# Fitting a nanobody to a Kiloniella helix-turn-helix protein

A lone tyrosine is the only aromatic residue at this site, a patch of helices and loops on a helix-turn-helix domain-containing protein from Kiloniella. The binder is a nanobody whose binding loops are called CDR1, CDR2 and CDR3.

Target: MQQKNTPHPVDCYVGKKLRMRRTILGISQAELADQVGISAQQVQKYEAATNRISVSKLWDFSKALNTTTEYFFRGYKD

Starting nanobody: EVQLQASGGGLVQAGGSLRLSCAASGSTLDIVSRAWYRQSPGKERELVAKSKGIKITYADSVKGRFTISNDAAKNTVDLQMNSLKPEDTAVYYCNAQVVRYRGGGYSIPEVWGQGTQVTVSS

Predicted complex (target, then binder):
């Protein structure tokens, strides 16, 4: 497995929040990917923070998961 | 403690409309699902409409007449009730599942609001 750069802590947190919300709603990575028009592998990478999530994609995720963009930052502490 | 506040009930003539609203207390709530139930005299409480993520479910008796909608930013869920019939007379209750974080884990308890009376006269 190739070594990746260390992601920014905020990107890691957002990825974890994405996975948490998706899992709590009972939605698979594939189902979420279909909803926002990307591959399941892309969703996996976003959740693991091996890809950065653009602001526009974060907005798309907030709508697909019936939440706000603010949700992804709730509870984050430096 | 999370509390739900329902409003919008009342008396209306058959064929009329009402809009129920349910607001959840708190500014940082992680709401998983929102639902409206109703209970008529002598009957068991029944699901009217439920929203979980993008999935919406309606009781057969209200399909096409009632519409559930929610505002994630305001933590509200509304039930627009059109073409009301006397058989829609009931106490309407809002319900939500809200994530509660505790000790590094979480749970998803159900929360119920107080009922609001809807009466449809012929």
């Amino acid at each position: 497995m190739q070594q990746k750069n260390t992601p920014h802590p905020v990107d890691c947190y957002v990825g974890k929040k994405l996975r948490m919300r998706r899992t709590i709603l009972g939605i698979s990575q594939a189902e979420l990917a279909d909803q926002v028009g990307i591959s399941a592998q892309q969703v996996q990478k976003y959740e693991a923070a091996t890809n950065r999530i653009s602001v526009s994609k974060l907005w798309d995720f907030s709508k697909a998961l019936n939440t706000t963009t603010e949700y992804f930052f709730r509870g984050y502490k430096d | 403690e999370v509390q739900l506040q329902a409003s919008g009930g009342g008396l209306v003539q058959a064929g009329g409309s009402l809009r129920l609203s349910c607001a959840a207390s708190g500014s940082t709530l992680d709401i998983v699902s929102r639902a409206w139930y109703r209970q008529s005299p002598g009957k068991e409480r029944e699901l009217v409409a439920k929203s979980k993520g993008i999935k919406i479910t309606y009781a057969d008796s209200v399909k096409g007449r009632f519409t559930i909608s929610n505002d994630a930013a305001k933590n509200t869920v509304d039930l627009q009730m059109n073409s009301l019939k006397p058989e829609d007379t009931a106490v309407y209750y809002c319900n939500a599942q809200v994530v509660r974080y505790r000790g590094g884990g979480y749970s998803i308890p159900e929360v119920w609001g107080q009922g609001t009376q809807v009466t449809v006269s012929s």

All structures and outcomes here are model predictions, untested by experiment. Numbering is sequential along each chain rather than by antibody convention. Each mutant is built on, and compared with, the best sequence so far: the working design.

## D30Q

Problem: Does D30Q leave affinity intact?

Solution: No, predicted affinity drops sharply. Asp30 in CDR1 rests against target Tyr71 and forms a salt bridge with Arg74. The mutant has no reliable pose, perhaps because neutral glutamine cannot keep that charge pair.

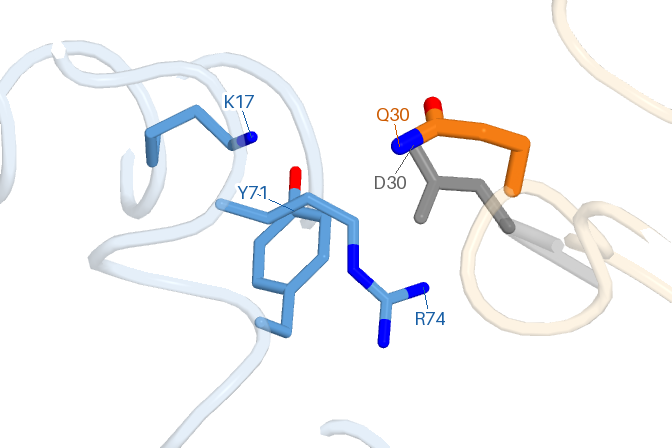
D30Q near target Lys17, Tyr71 and Arg74, with the old side chain gray, the new one orange and target residues blue. Throughout, dashed lines are the polar contacts of just the one model drawn; a bond that most other predictions lack is treated as absent in the text.

## I31Q+G53S

Problem: Is I31Q+G53S a poorer binder than the working design?

Solution: Yes, it is predicted to be poorer. Binder Ile31 hydrogen-bonds through its backbone to target Arg21, while Gly53 in CDR2 grazes target Leu25 and Asn66. The mutant's placement is uncertain, and neither mutation can be singled out.

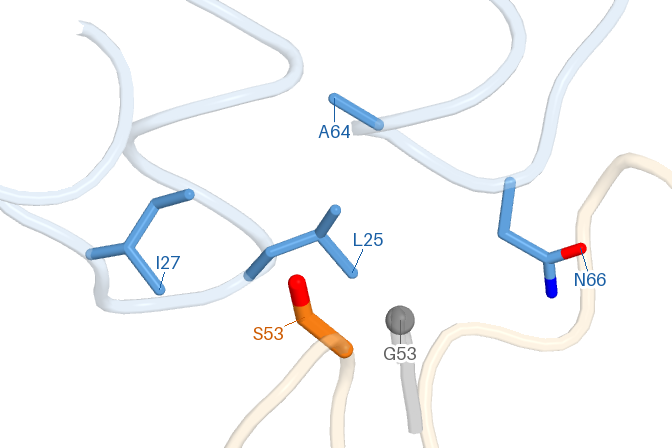
G53S near target Leu25, Ile27, Ala64 and Asn66.

## L29Y+D30E+G53R+Y106T

Problem: Is L29Y+D30E+G53R+Y106T a help, a hindrance or neither?

Solution: A large hindrance to predicted binding. Beforehand, binder Leu29 and Asp30 engage target Arg74, and Tyr106 in CDR3 lies against target Ile24. No dependable pose remains to show which change matters.

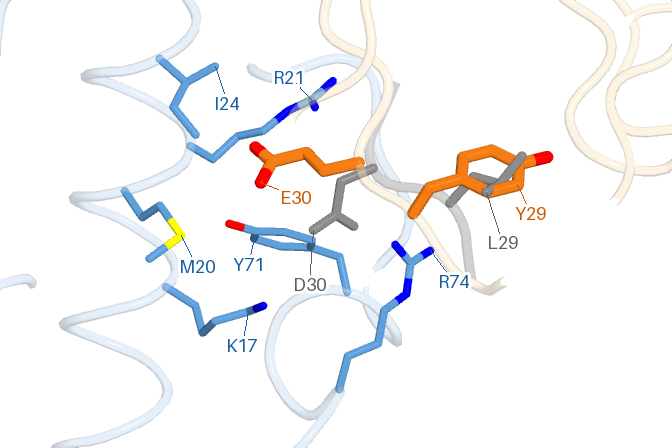
D30E and L29Y laid onto the earlier pose, near target Arg21, Tyr71 and Arg74.

## I54F

Problem: Does I54F compromise binding?

Solution: No, it is a large predicted improvement and becomes the working design. Ile54 in CDR2 packs only against target Ala64. Phenylalanine also reaches target Ile27, Glu31, Leu32 and Gln35, and makes a backbone-to-backbone hydrogen bond with Ala64. The broad ring seems to fill space that isoleucine leaves open. Binder Lys55 gains a hydrogen bond to the target's Gly26 backbone, while binder Asp30 leaves target Tyr71.

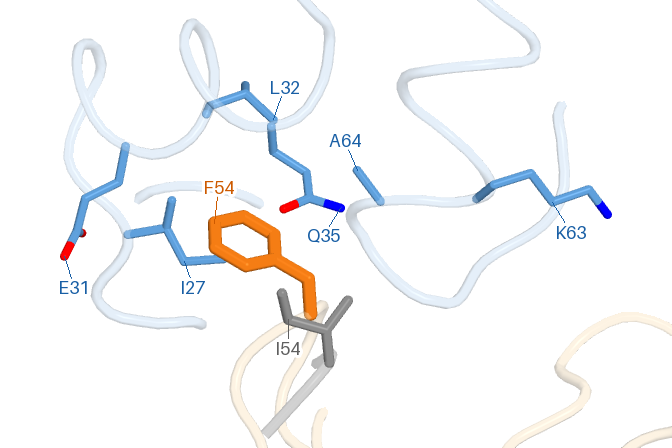
I54F among target Ile27, Glu31, Leu32, Gln35 and Ala64.

## D30Y

Problem: Does affinity survive D30Y intact?

Solution: No, modelled affinity drops. Binder residue 30 trades its salt bridge with target Arg74 for packing against Tyr71, apparently too little compensation.

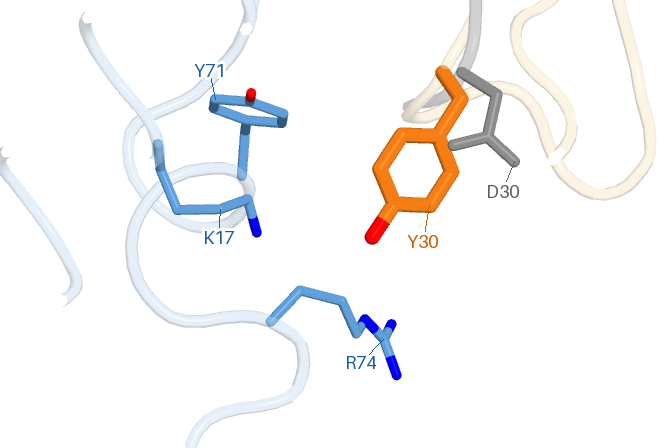
D30Y near target Lys17, Tyr71 and Arg74.

## G53Y+F54Y

Problem: Does G53Y+F54Y make a poorer binder?

Solution: Yes, a far poorer one in the prediction, without a trustworthy pose. Binder Gly53 hydrogen-bonds through its backbone to target Asn66. A ring there might crowd the loop, or the new hydroxyl at 54 might be awkward to bury.

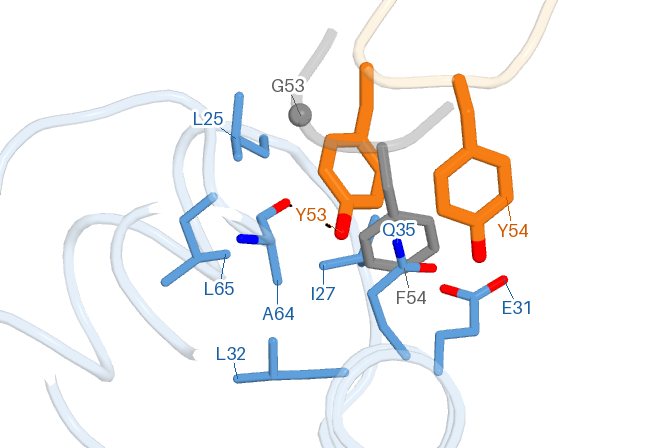
G53Y+F54Y near target Leu25, Ile27, Gln35 and Ala64.

## L29F+D30R+V32A+F54P

Problem: What is the verdict on L29F+D30R+V32A+F54P: help, hindrance or neither?

Solution: A severe predicted hindrance, with no settled pose. Proline removes the binder's Phe54 ring and backbone NH, arginine puts positive charge where Asp30 pairs with target Arg74, and alanine shortens a side chain touching target Ile24. Any of these could contribute.

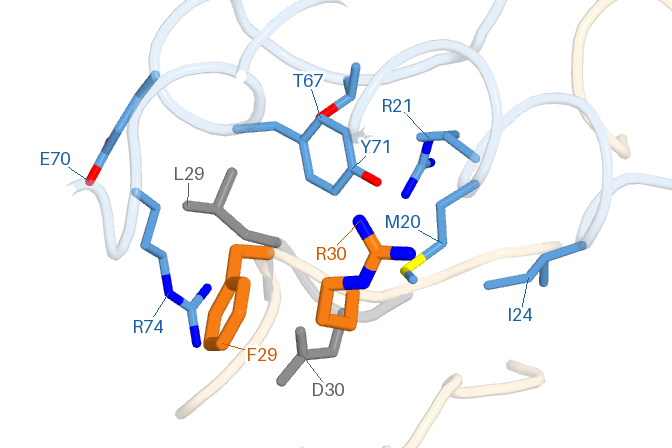
L29F and D30R laid onto the earlier pose, near target Glu70, Tyr71 and Arg74.

## S51D

Problem: Does S51D compromise binding?

Solution: Yes, computed binding suffers greatly. Ser51 in CDR2 hydrogen-bonds to target Asn66. Larger, charged aspartate cannot donate a side-chain hydrogen bond, which may be why the mutant finds no convincing placement.

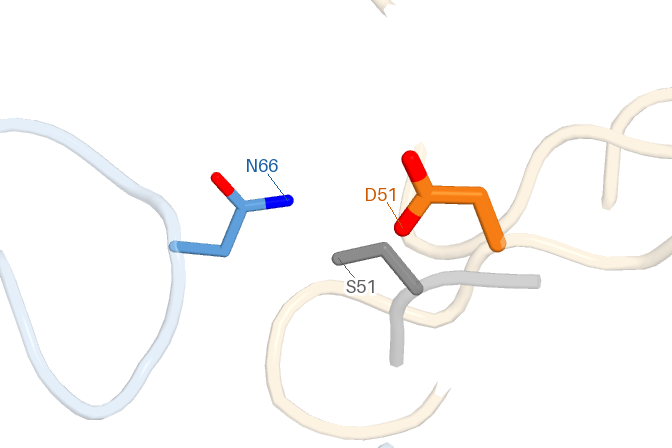
S51D beside target Asn66.

## V32A+K52R+G53I+Y106R

Problem: Does V32A+K52R+G53I+Y106R preserve affinity?

Solution: No, expected affinity falls steeply. Binder Val32, Lys52 and Tyr106 cover target Ile24 and Leu25. Alanine and arginines may suit this greasy patch poorly, and Ile53 may be too bulky, but the pose is too uncertain to tell.

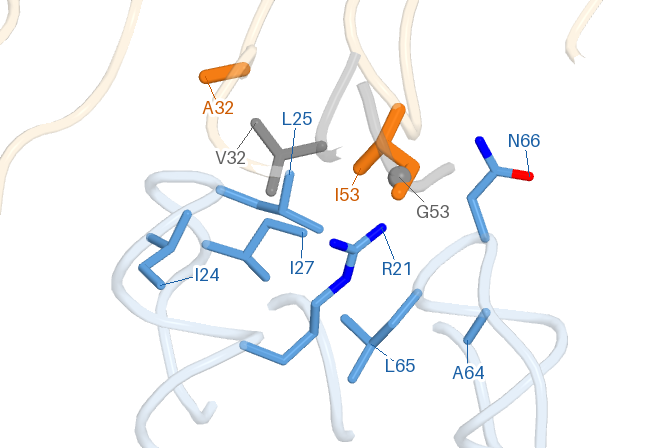
G53I and V32A near target Ile24, Leu25 and Asn66.

## V32I+F54I+Y101E+Y106A

Problem: Is V32I+F54I+Y101E+Y106A a poorer binder?

Solution: Yes, far poorer by prediction, and not reliably placed. The binder gives up Phe54 and the CDR3 tyrosines that meet target Met20 and Ile24, so lost packing is a plausible cause.

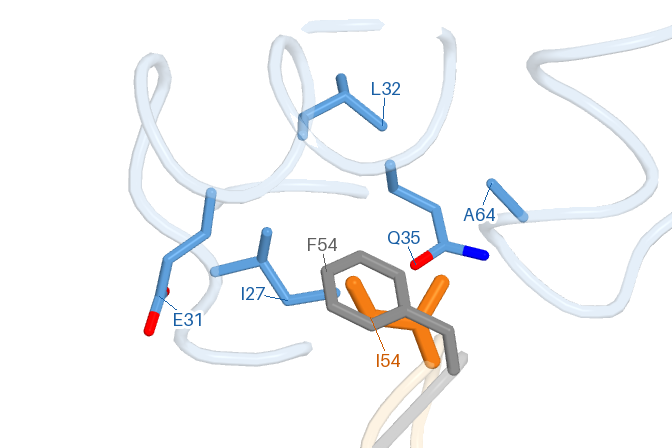
F54I laid onto the earlier pose, near target Ile27, Gln35 and Ala64.

## T28Q

Problem: Does T28Q help binding, hinder it or do neither?

Solution: It is predicted to help, and joins the working design. Thr28 in CDR1 has no lasting contact. Glutamine, probably through its longer reach, hydrogen-bonds to target Glu70 and lies against Arg74, which its backbone also bonds. Binder Asp30 switches its salt bridge from target Arg74 to Arg21, and binder Val32 gains target Leu25. Binder Leu29 and Phe54 lose their packing with target Arg74 and Leu32, respectively.

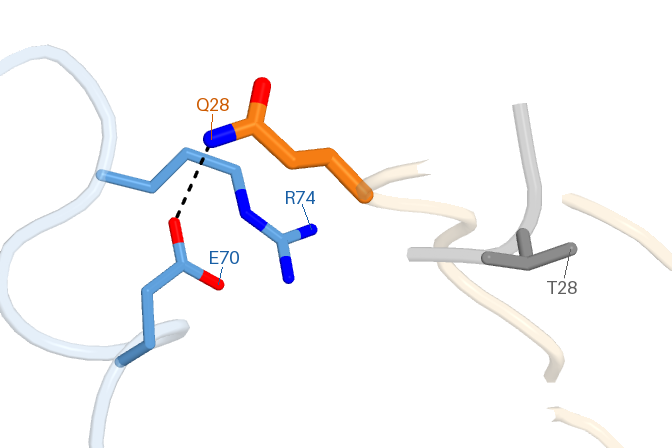
T28Q near target Glu70 and Arg74, with the old binder laid onto the new pose.

## I31L+Y101V

Problem: Does I31L+Y101V compromise binding?

Solution: Yes, modelled binding weakens. Binder Leu31 keeps the backbone bond to target Arg21, and position 101 loses only glancing contacts. The cost may be indirect: binder Gln28 loses its hydrogen bonds, and Val32 leaves target Leu25.

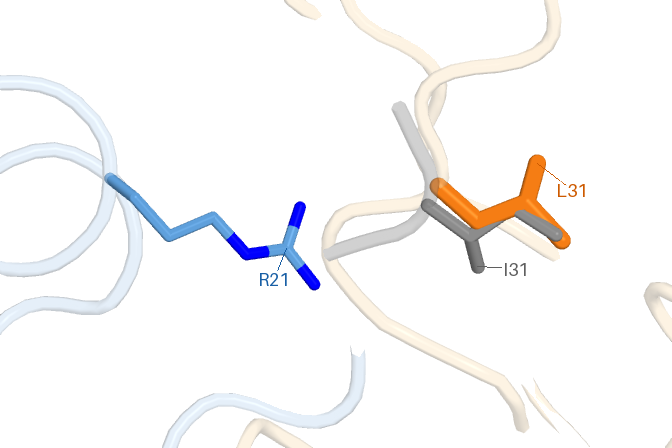
I31L beside target Arg21.

## D30I+R34N

Problem: Does D30I+R34N leave affinity intact?

Solution: No, predicted affinity plunges. Binder Ile30 touches target Ile24 but cannot form the salt bridge with Arg21, and position 34 loses a faint contact with target Asn66. Hydrogen bonds from binder Gln28 and Ile31 also vanish, suggesting a loosened CDR1, although Phe54 regains target Leu32.

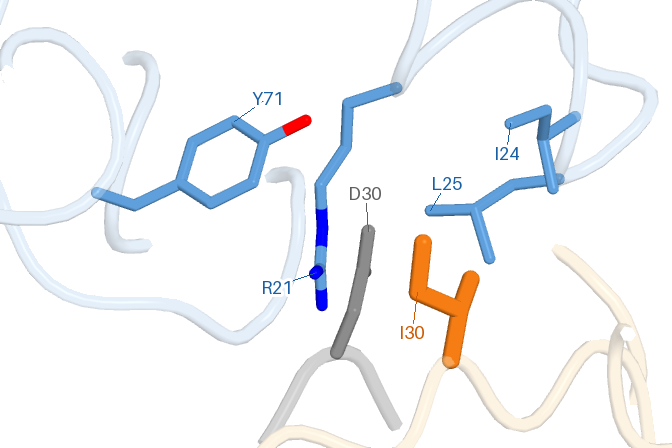
D30I near target Arg21, Ile24, Leu25 and Tyr71.

## D30E+G53A

Problem: Is D30E+G53A a poorer binder than the working design?

Solution: No, it is predicted to be better, and both mutations are kept. Binder Glu30 leans on target Tyr71 instead of pairing with Arg21, while binder Ala53 nestles against target Leu25 and Leu65. Its methyl may fill a small gap, though either mutation could supply the gain.

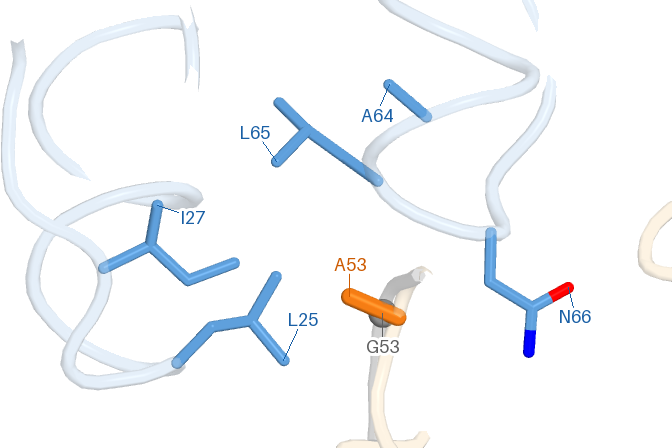
G53A near target Leu25, Leu65 and Asn66.

## V98I+G104S

Problem: Is V98I+G104S a help, a hindrance or neither?

Solution: Neither, really: computed binding is about the same, and the working design stands. These CDR3 positions have no persistent target contact before or after.

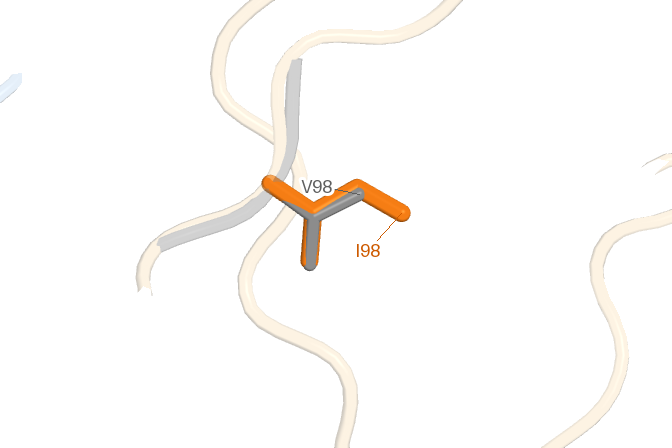
V98I, with no target residue close enough to draw.

## R34M+K52L+Q97E+G104S

Problem: Does R34M+K52L+Q97E+G104S compromise binding?

Solution: No, predicted binding improves, and all four carry forward. Binder Leu52 meets target Leu25 as lysine does, perhaps benefiting from the absence of charge. The other three new residues make no stable contact. Framework Ala72 gains target Asn66, while binder Ala53 loses target Leu25. The contacts do not settle which mutation helps.

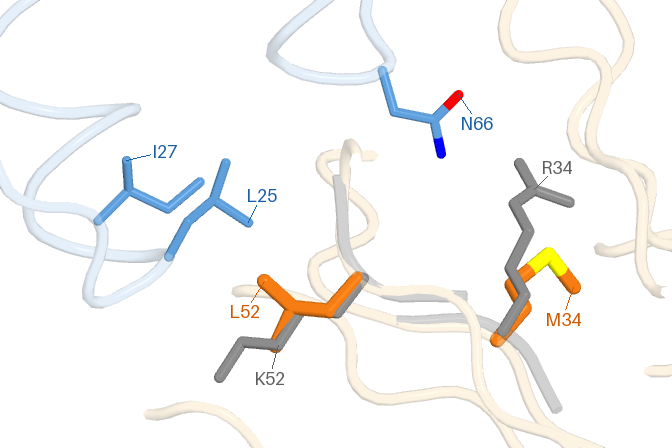
K52L and R34M near target Leu25, Ile27 and Asn66.

## L29I+V32I+F54L+I108Q

Problem: Does L29I+V32I+F54L+I108Q keep affinity intact?

Solution: No, predicted affinity falls heavily. Binder Leu54 retains target Gln35 and Ala64 but loses Ile27, Glu31 and the backbone bond. Binder Lys55 loses a salt bridge with target Glu31, and binder Gln28 its backbone bond to target Arg74. New contacts from binder Glu30, Ile32 and Asn70 apparently cannot compensate.

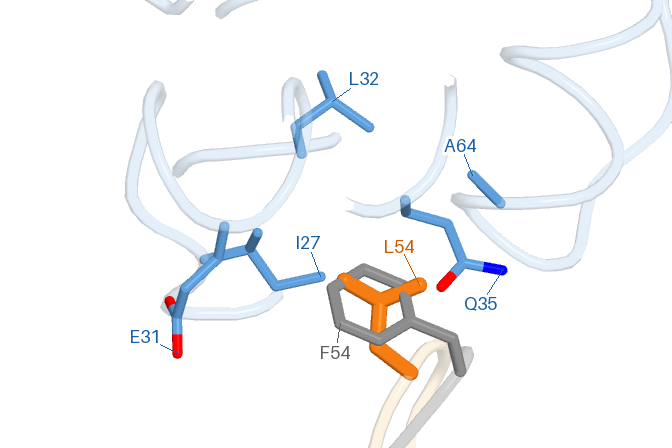
F54L among target Ile27, Glu31, Gln35 and Ala64.

## What this target wants

The best design carries T28Q+D30E+R34M+K52L+G53A+I54F+Q97E+G104S and is predicted to bind far better than the start, with a confidently modelled interface.

Final nanobody: EVQLQASGGGLVQAGGSLRLSCAASGSQLEIVSMAWYRQSPGKERELVAKSLAFKITYADSVKGRFTISNDAAKNTVDLQMNSLKPEDTAVYYCNAEVVRYRGSGYSIPEVWGQGTQVTVSS

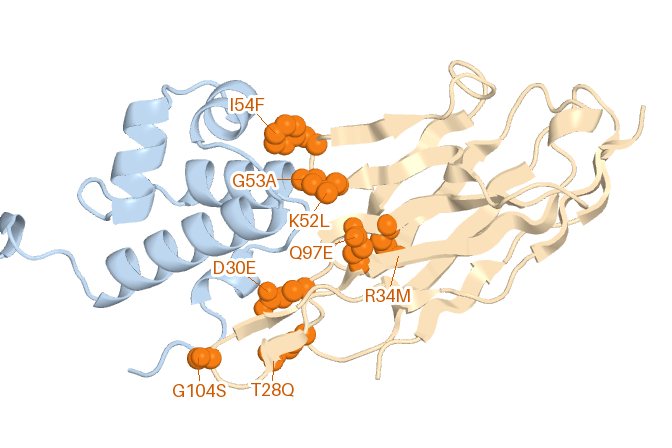
The final complex, with the target pale blue, the binder pale orange and side chains that differ from the start as orange spheres.

The predictions most clearly favor phenylalanine at binder position 54, set among target Ile27, Glu31, Gln35 and Ala64, with binder Lys55 pairing with that glutamate. They also favor a small residue at 53 and leucine at 52, although those changes never appear alone. Binder Val32, Leu52, Val99 and Tyr106 give target Ile24 and Leu25 a hydrophobic cover.

In CDR1, the models prefer glutamine at 28 against target Arg74, an acidic residue at 30 near target Tyr71, and a preserved backbone bond from Ile31 to target Arg21. They disfavor glutamine or tyrosine at 30, aspartate at 51, and combinations that put bulk at 53, replace Phe54 or strip away the CDR3 tyrosines.